The target is an anti-anti-sigma factor from Streptosporangiales.

Target sequence: MTPTAPADPAGSSAARDFSLRIRDRGEVLLIELGGPLSGAPVEILRMYLVRTLATLAVPALVVDLSGLTGLDAAGLEVLRSATRDARAAGGRLVVTGGLPLLDAADTAGLDLLPTIEAGLAALDPPGTP

Starting minibinder: SNSDEDKPKQTIIIPLKAIALYKKYGNPDKLSKKDKKMLLDQLKIGKDIEEFFKEKYAEEYELTIIYQ

The two are predicted to dock like this:
Amino acid sequence: MTPTAPADPAGSSAARDFSLRIRDRGEVLLIELGGPLSGAPVEILRMYLVRTLATLAVPALVVDLSGLTGLDAAGLEVLRSATRDARAAGGRLVVTGGLPLLDAADTAGLDLLPTIEAGLAALDPPGTP
Amino acid sequence: SNSDEDKPKQTIIIPLKAIALYKKYGNPDKLSKKDKKMLLDQLKIGKDIEEFFKEKYAEEYELTIIYQ
């Protein structure tokens, strides 16, 4: 009998589980995603981004995809729409960690950097007075 | 009612500086205006998501929002 510890990851981390975690990094809001971004998760992300952007005067967001296991066209469009919305508000939304899931054509309309650290540096560079 | 369906879990984790500071100091008066605004904004957003989710997805998915 396997200890249930392995079953915990399988049961609680089932292939369909989705997570969204925010981290307030001073002037930048970091949003880390995990699991599949399709179906209900897409709508959760859309609502979160639309409403969060509405609360920020000059948005600076990093959305990290390194924990995603899947991404469909609707999820991609949410990211593109939020990228446009952040820019329209005079800010910037950077997507990080998504290259394994993104074809070259998928990158259109996204503002990509390879890592969370690069995104944070781009939005809140060191040496700012 | 009980079901084998371990419905897929949708977890939103909102670690708020305001909650951490309140736990550390035990006094909400130590929250800056910015920290209070962030707290209130994120609580409202979470409530909006819960209401939407309850109407559209609660039969197929499980939602948990953690404010910490």

Every structure and binding outcome here comes from computation, with nothing measured.

## Trial 1: Thr11 and Ile45

What happens with Thr11Tyr in the binder's strand and Ile45His in its second helix? Predicted affinity falls, so the starting design remains the parent.

Tyr11 keeps the backbone hydrogen bonds to target Phe18 and Leu20 and adds contact with Asp17 and Ser19. His45 still meets target Tyr48 and Arg51 but loses Thr52. A polar ring may fit this patch less well than isoleucine.

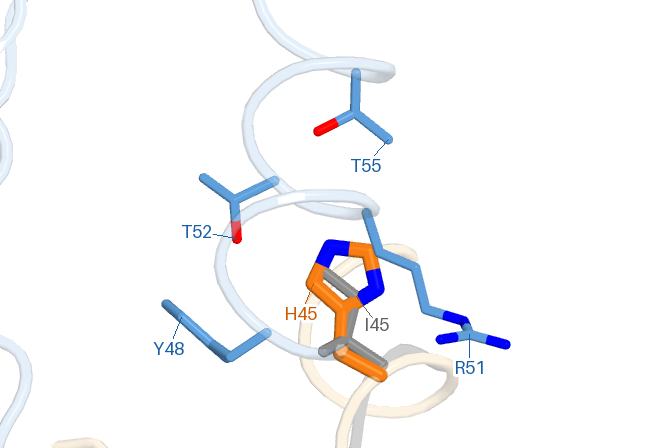
Ile45His beside target Tyr48, Arg51, Thr52 and Thr55, with the old side chain gray, the new one orange and target residues blue. Dashes in these pictures mark polar contacts in a single prediction; the text follows the consensus of the predictions, so the two can differ.

## Trial 2: Pro8 and Gln42

How does the binder take Pro8Asp, just before the strand, with Gln42Trp in the second helix? Predicted binding is sharply reduced, and both swaps are dropped.

In the parent, Pro8 rests against target Arg16, and Gln42 hydrogen-bonds to target Tyr48. The variant cannot be placed reliably on the target, so lost proline rigidity and added tryptophan bulk are only possible explanations.

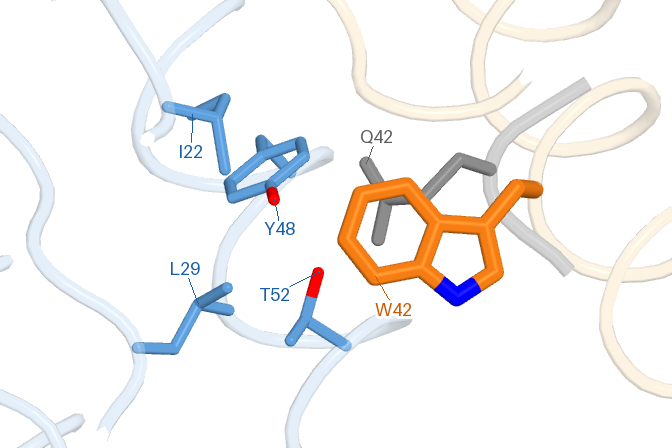
Gln42Trp with target Ile22, Leu29, Tyr48 and Thr52.

## Trial 3: Pro15 and Gln68

What about Pro15Asp at the strand's end and Gln68Leu at the binder's C-terminus? Predicted binding is essentially unchanged, and the parent stays.

Pro15 touches target Ile22, while Asp15 makes backbone hydrogen bonds to target Leu20 and Ile22 and salt bridges to Arg21 and Arg23. However, the binder shifts and its Lys9 loses its backbone bonds to the target, perhaps cancelling the gain. Leu68 gives up only a glancing contact with target Arg21.

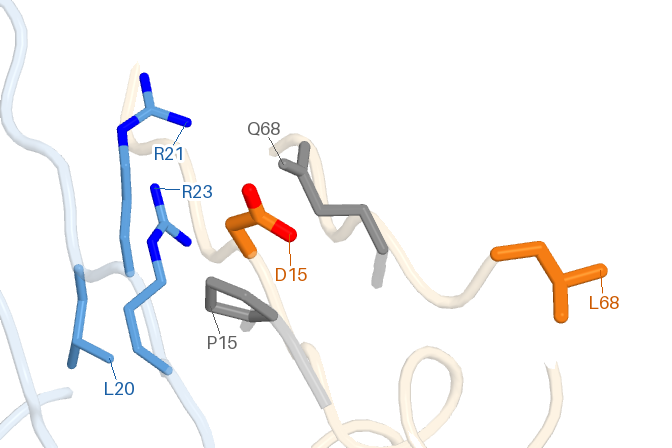
Pro15Asp and Gln68Leu with target Leu20, Arg21 and Arg23, the old binder overlaid on the new pose.

## Trial 4: Pro8 and Pro15

What do Pro8Phe and Pro15Tyr do at opposite ends of the binder's strand? Predicted affinity is far lower, and neither is kept.

The prolines meet target Arg16 and Ile22, respectively. The aromatic replacements yield no dependable pose, so contacts cannot tell us which is responsible.

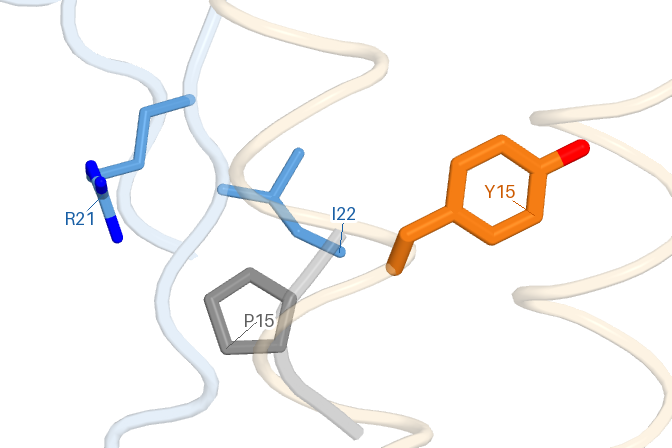
Pro15Tyr near target Arg21 and Ile22, with the variant overlaid on the parent's pose.

## Trial 5: Lys9 and Lys37

How do Lys9Arg in the strand and Lys37His in the second helix fare? They reduce predicted binding, leaving the parent in place.

Arg9 retains lysine's backbone bonds and adds a salt bridge to target Asp17. His37 loses the hydrogen bond to the backbone of target Thr55, plausibly because it is too short. That loss may outweigh the new charge pair.

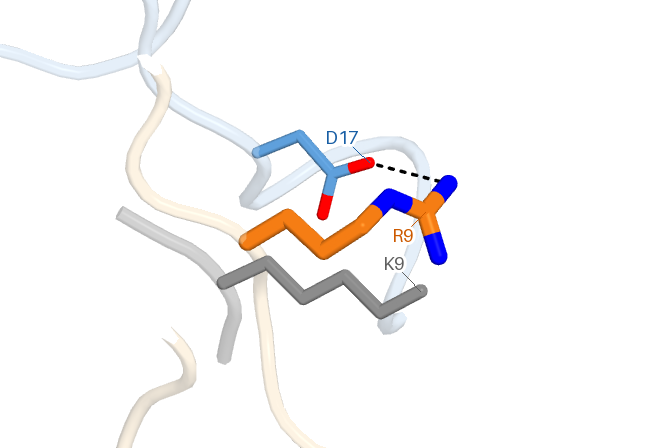
Lys9Arg next to target Asp17.

## Trial 6: Ile13 and Lys34

What comes of Ile13Val in the strand and Lys34Arg in the second helix? Predicted affinity holds about level, and the swaps are set aside.

Like isoleucine, valine suits a strand, and it preserves the backbone bonds to target Leu20 and Ile22 and the contact with Arg21. Arg34 trades a salt bridge with target Glu27 for one with Asp24 and a hydrogen bond to the Gly26 backbone, apparently an even exchange.

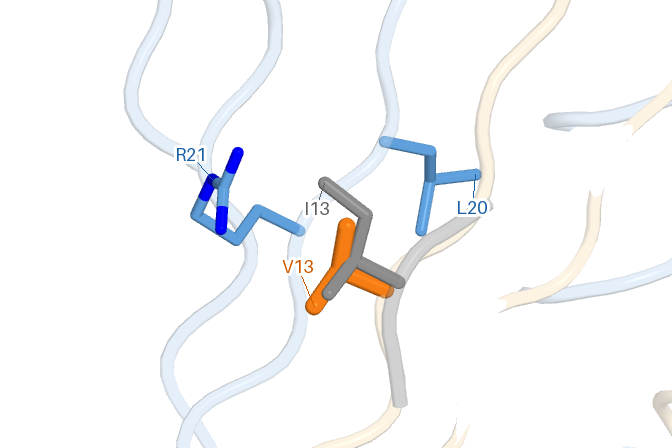
Ile13Val alongside target Leu20 and Arg21.

## Trial 7: Ala20

What does Ala20Lys do on its own, in the binder's first helix? Predicted affinity rises, and this design becomes the parent.

Neither side chain touches the target consistently. Nearby, though, binder Pro15 gains contact with target Arg21, and binder Leu16 with target Ile22 and Arg23. The benefit seems indirect, perhaps from settling the strand's end.

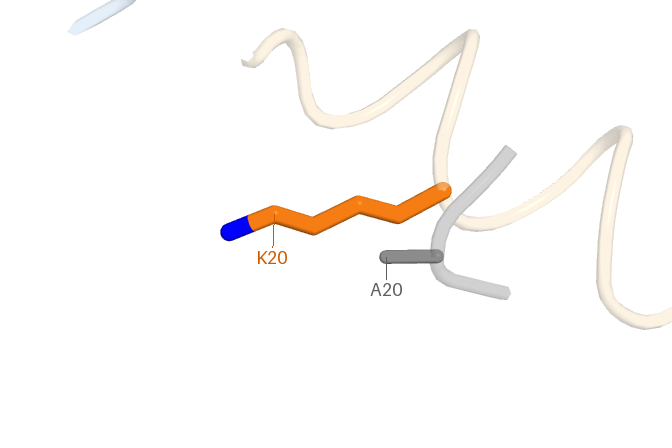
Ala20Lys, with no target residue near enough to draw.

## Trial 8: Thr11 and Asp48

Where do Thr11Arg in the strand and Asp48Tyr in the second helix lead? Predicted affinity falls steeply, so the pair is discarded.

Arg11 gains a salt bridge to target Asp17 but loses the backbone bond to Leu20. The binder's new Tyr48 touches target Met47 and replaces aspartate's salt bridge to Arg51 with a hydrogen bond. The pose shifts, and binder Lys9 loses its backbone bonds too. Disturbed strand pairing and the lost charge at position 48 could both contribute.

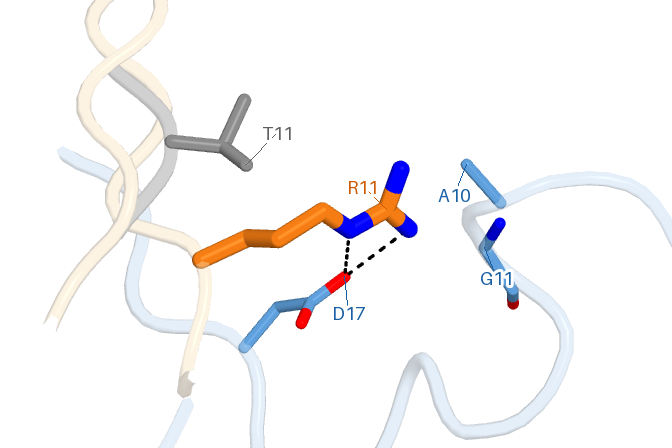
Thr11Arg with target Ala10, Gly11 and Asp17, the old binder overlaid on the new pose.

## Trial 9: Ser3 and Gly46

How about Ser3Asn near the binder's N-terminus and Gly46Met in its second helix? Predicted binding is improved, and both carry forward.

Position 3 has no lasting target contact either way. Met46 reaches target Tyr48, laying a flexible, nonpolar side chain against an aromatic residue where glycine offers nothing. It is the likelier contributor, although the swaps are not tested separately.

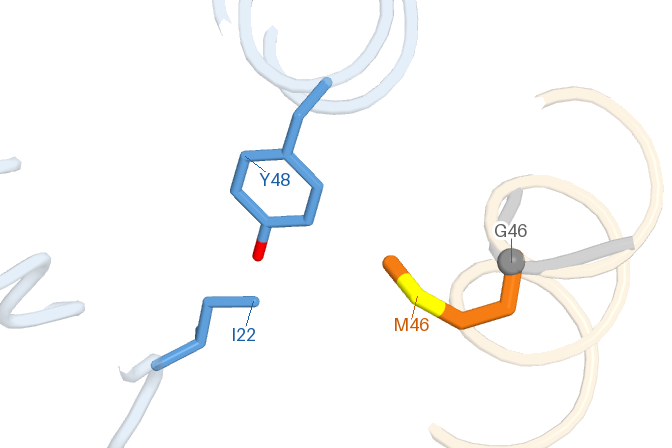
Gly46Met with target Ile22 and Tyr48.

## Trial 10: Asp35

What is the effect of Asp35Asn in the second helix? Predicted binding is about the same, and the parent keeps its aspartate.

Neither residue engages the target steadily, which suggests this negative charge matters little to the interface.

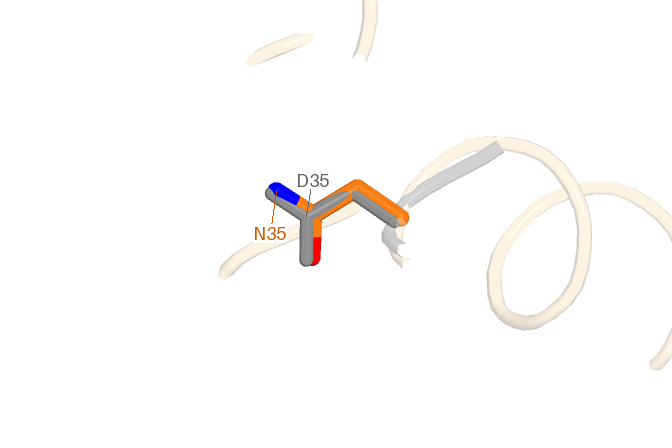
Asp35Asn, with no target residue within drawing range.

## Trial 11: Gln10 and Pro15

How does the binder respond to Gln10Ile and Pro15Glu, both in its strand? Predicted affinity is higher, making this the new parent.

Ile10 keeps glutamine's contacts with target Pro41 and Ile44 and adds Phe18 and Ala40, a nonpolar cluster suited to isoleucine. Glu15 stays against target Arg21 and Arg23, now with a salt bridge to Arg21. It also has the backbone NH that proline lacks, and pairs with the backbone of target Ile22. Either swap could explain the gain, which comes despite some lost contacts elsewhere.

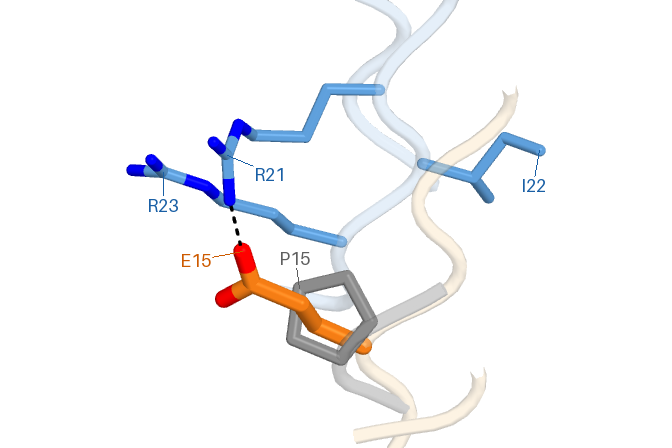
Pro15Glu beside target Arg21, Ile22 and Arg23.

## Trial 12: Lys9 and Ile10

What follows from the neighboring strand swaps Lys9His and Ile10Phe? Predicted affinity hardly moves, and neither is adopted.

His9 makes the same backbone bonds to target Asp17 and Phe18 as lysine. Phe10 loses target Ala40 but keeps Phe18, Pro41 and Ile44, so the cluster appears to accept a larger hydrophobic group.

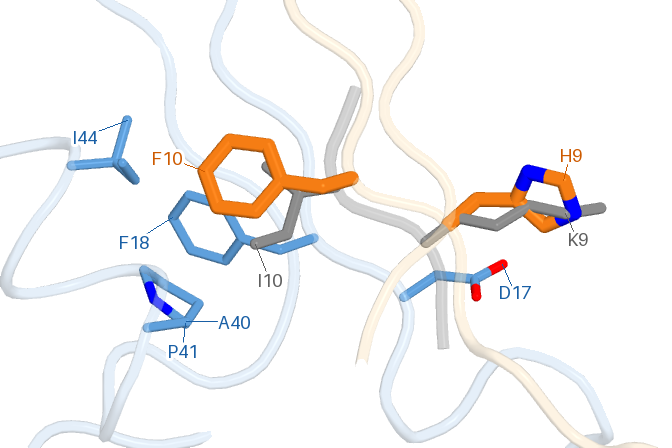
Lys9His and Ile10Phe among target Asp17, Phe18, Ala40, Pro41 and Ile44.

## Trial 13: Asp6 and Thr11

What if Asp6Arg, in the binder's opening loop, accompanies Thr11Tyr in the strand? Predicted binding is effectively unchanged, so the parent stands.

Asp6 only grazes target Ser13 and Arg16, whereas Arg6 forms a salt bridge with target Asp17. Tyr11 again keeps its backbone bonds and touches target Asp17 and Ser19. Losses may offset these additions, as binder Ile10 leaves target Ile44 and binder Ile14 leaves target Ile22. The result hints, without proof, that Ile45His is the costly swap in trial 1.

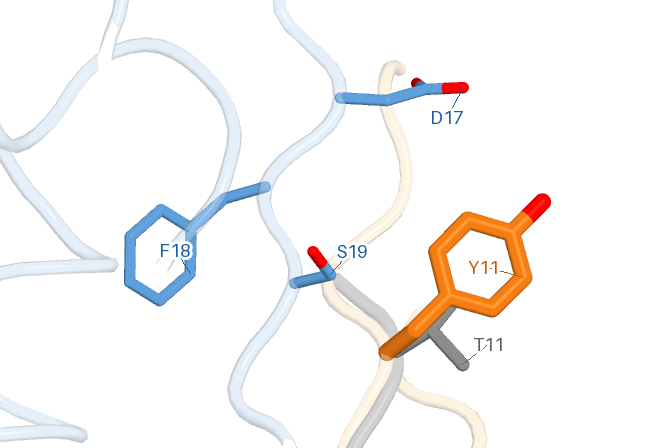
Thr11Tyr with target Asp17, Phe18 and Ser19.

## Trial 14: Met46 and Ile49

How do Met46Lys and Ile49Trp play out in the second helix? Predicted affinity is lower, and both are left behind.

Trp49 keeps isoleucine's contacts with target Ile44, Met47 and Tyr48, adding Leu20 and a hydrogen bond to the Ile44 backbone. But Lys46 loses methionine's contact with target Tyr48, and binder Gln42 and Ile45 both let go of target Thr52. Charge at 46, bulk at 49 or both may unsettle the helix.

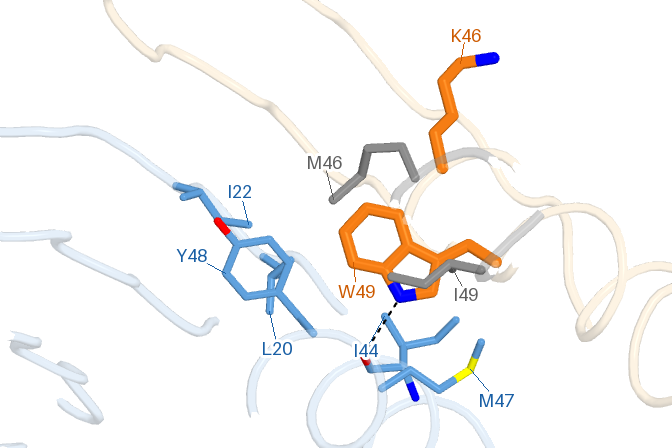
Met46Lys and Ile49Trp with target Leu20, Ile22, Ile44, Met47 and Tyr48.

## Trial 15: Ile10 and Glu15

What do the strand swaps Ile10Leu and Glu15Gln bring? Predicted binding stays much the same, and the parent is retained.

Leu10 occupies the same nonpolar cluster, minus target Ala40. Gln15 keeps the backbone bond to target Ile22 and replaces the Arg21 salt bridge with a hydrogen bond, suggesting that negative charge here is optional.

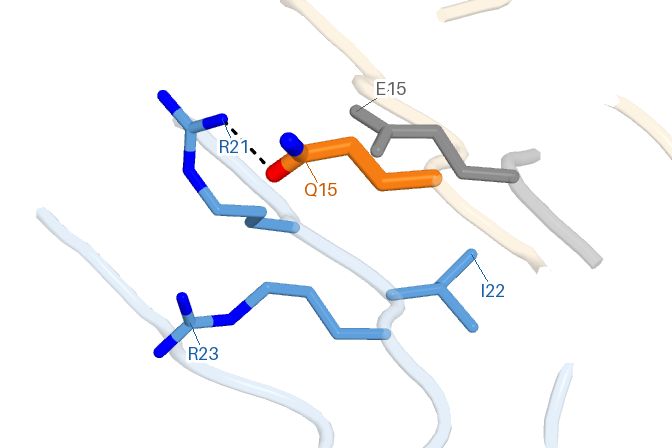
Glu15Gln near target Arg21, Ile22 and Arg23.

## Trial 16: Ile12 and Ile13

What happens with Ile12Lys and Ile13Gln in the middle of the strand? Predicted binding is greatly reduced, and the swaps are rejected.

In the parent, Ile12 lies against target Leu20, while Ile13 pairs with the backbone of target Leu20 and Ile22. The variant adopts a different pose in which neither position holds a contact. These branched, nonpolar side chains probably help keep the strand shaped and seated.

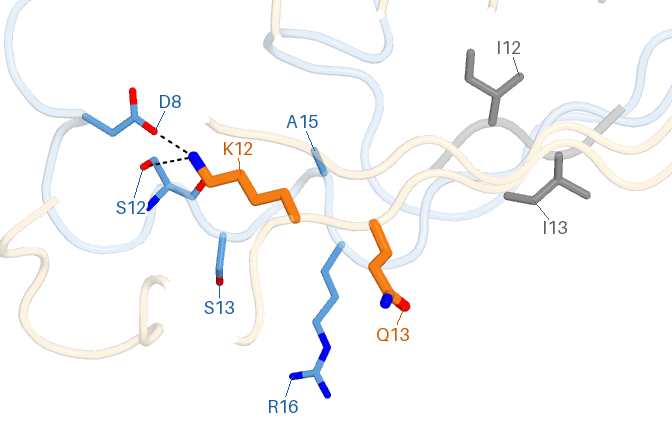
Ile12Lys and Ile13Gln with target Asp8, Ser12, Ser13, Ala15 and Arg16, the old binder overlaid on the new pose.

## What the predictions favor

The best design comes from trial 11 and carries Ser3Asn, Gln10Ile, Pro15Glu, Ala20Lys and Gly46Met. Its predicted affinity is far higher than the starting binder's, and its interface is modelled with confidence.

Final sequence: SNNDEDKPKITIIIELKAIKLYKKYGNPDKLSKKDKKMLLDQLKIMKDIEEFFKEKYAEEYELTIIYQ

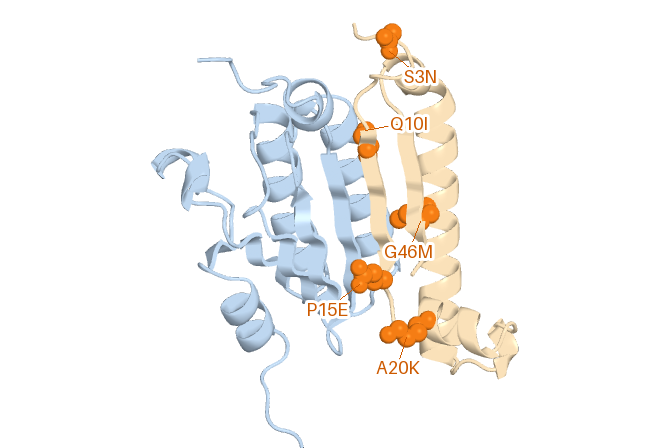
The final complex, with the target pale blue, the binder pale orange and side chains that differ from the start as orange spheres.

The predictions favor a binder strand whose positions 9, 11, 13 and 15 pair with the backbone of target Phe18, Leu20 and Ile22. They support a hydrophobic residue at binder position 10 (isoleucine, leucine or phenylalanine), branched nonpolar residues at 12 and 13, and glutamate or glutamine at 15, facing target Arg21. Binder Lys20 appears to help indirectly.

On the binder's second helix, the favored arrangement sets nonpolar Ile45, Met46 and Ile49 around target Tyr48. Polar links surround them, from binder Lys37 to target Thr55, binder Gln42 to target Tyr48 and Thr52, and binder Asp48 to target Arg51.

The warnings all come from paired swaps, so individual blame is uncertain. The predictions argue against polar replacements in the binder's nonpolar positions 12, 13, 45 and 46, new bulky aromatics at 15, 42, 48 and 49, and replacing Pro8 or Lys37. An extra salt bridge appears to be worth little if it comes at the cost of strand pairing.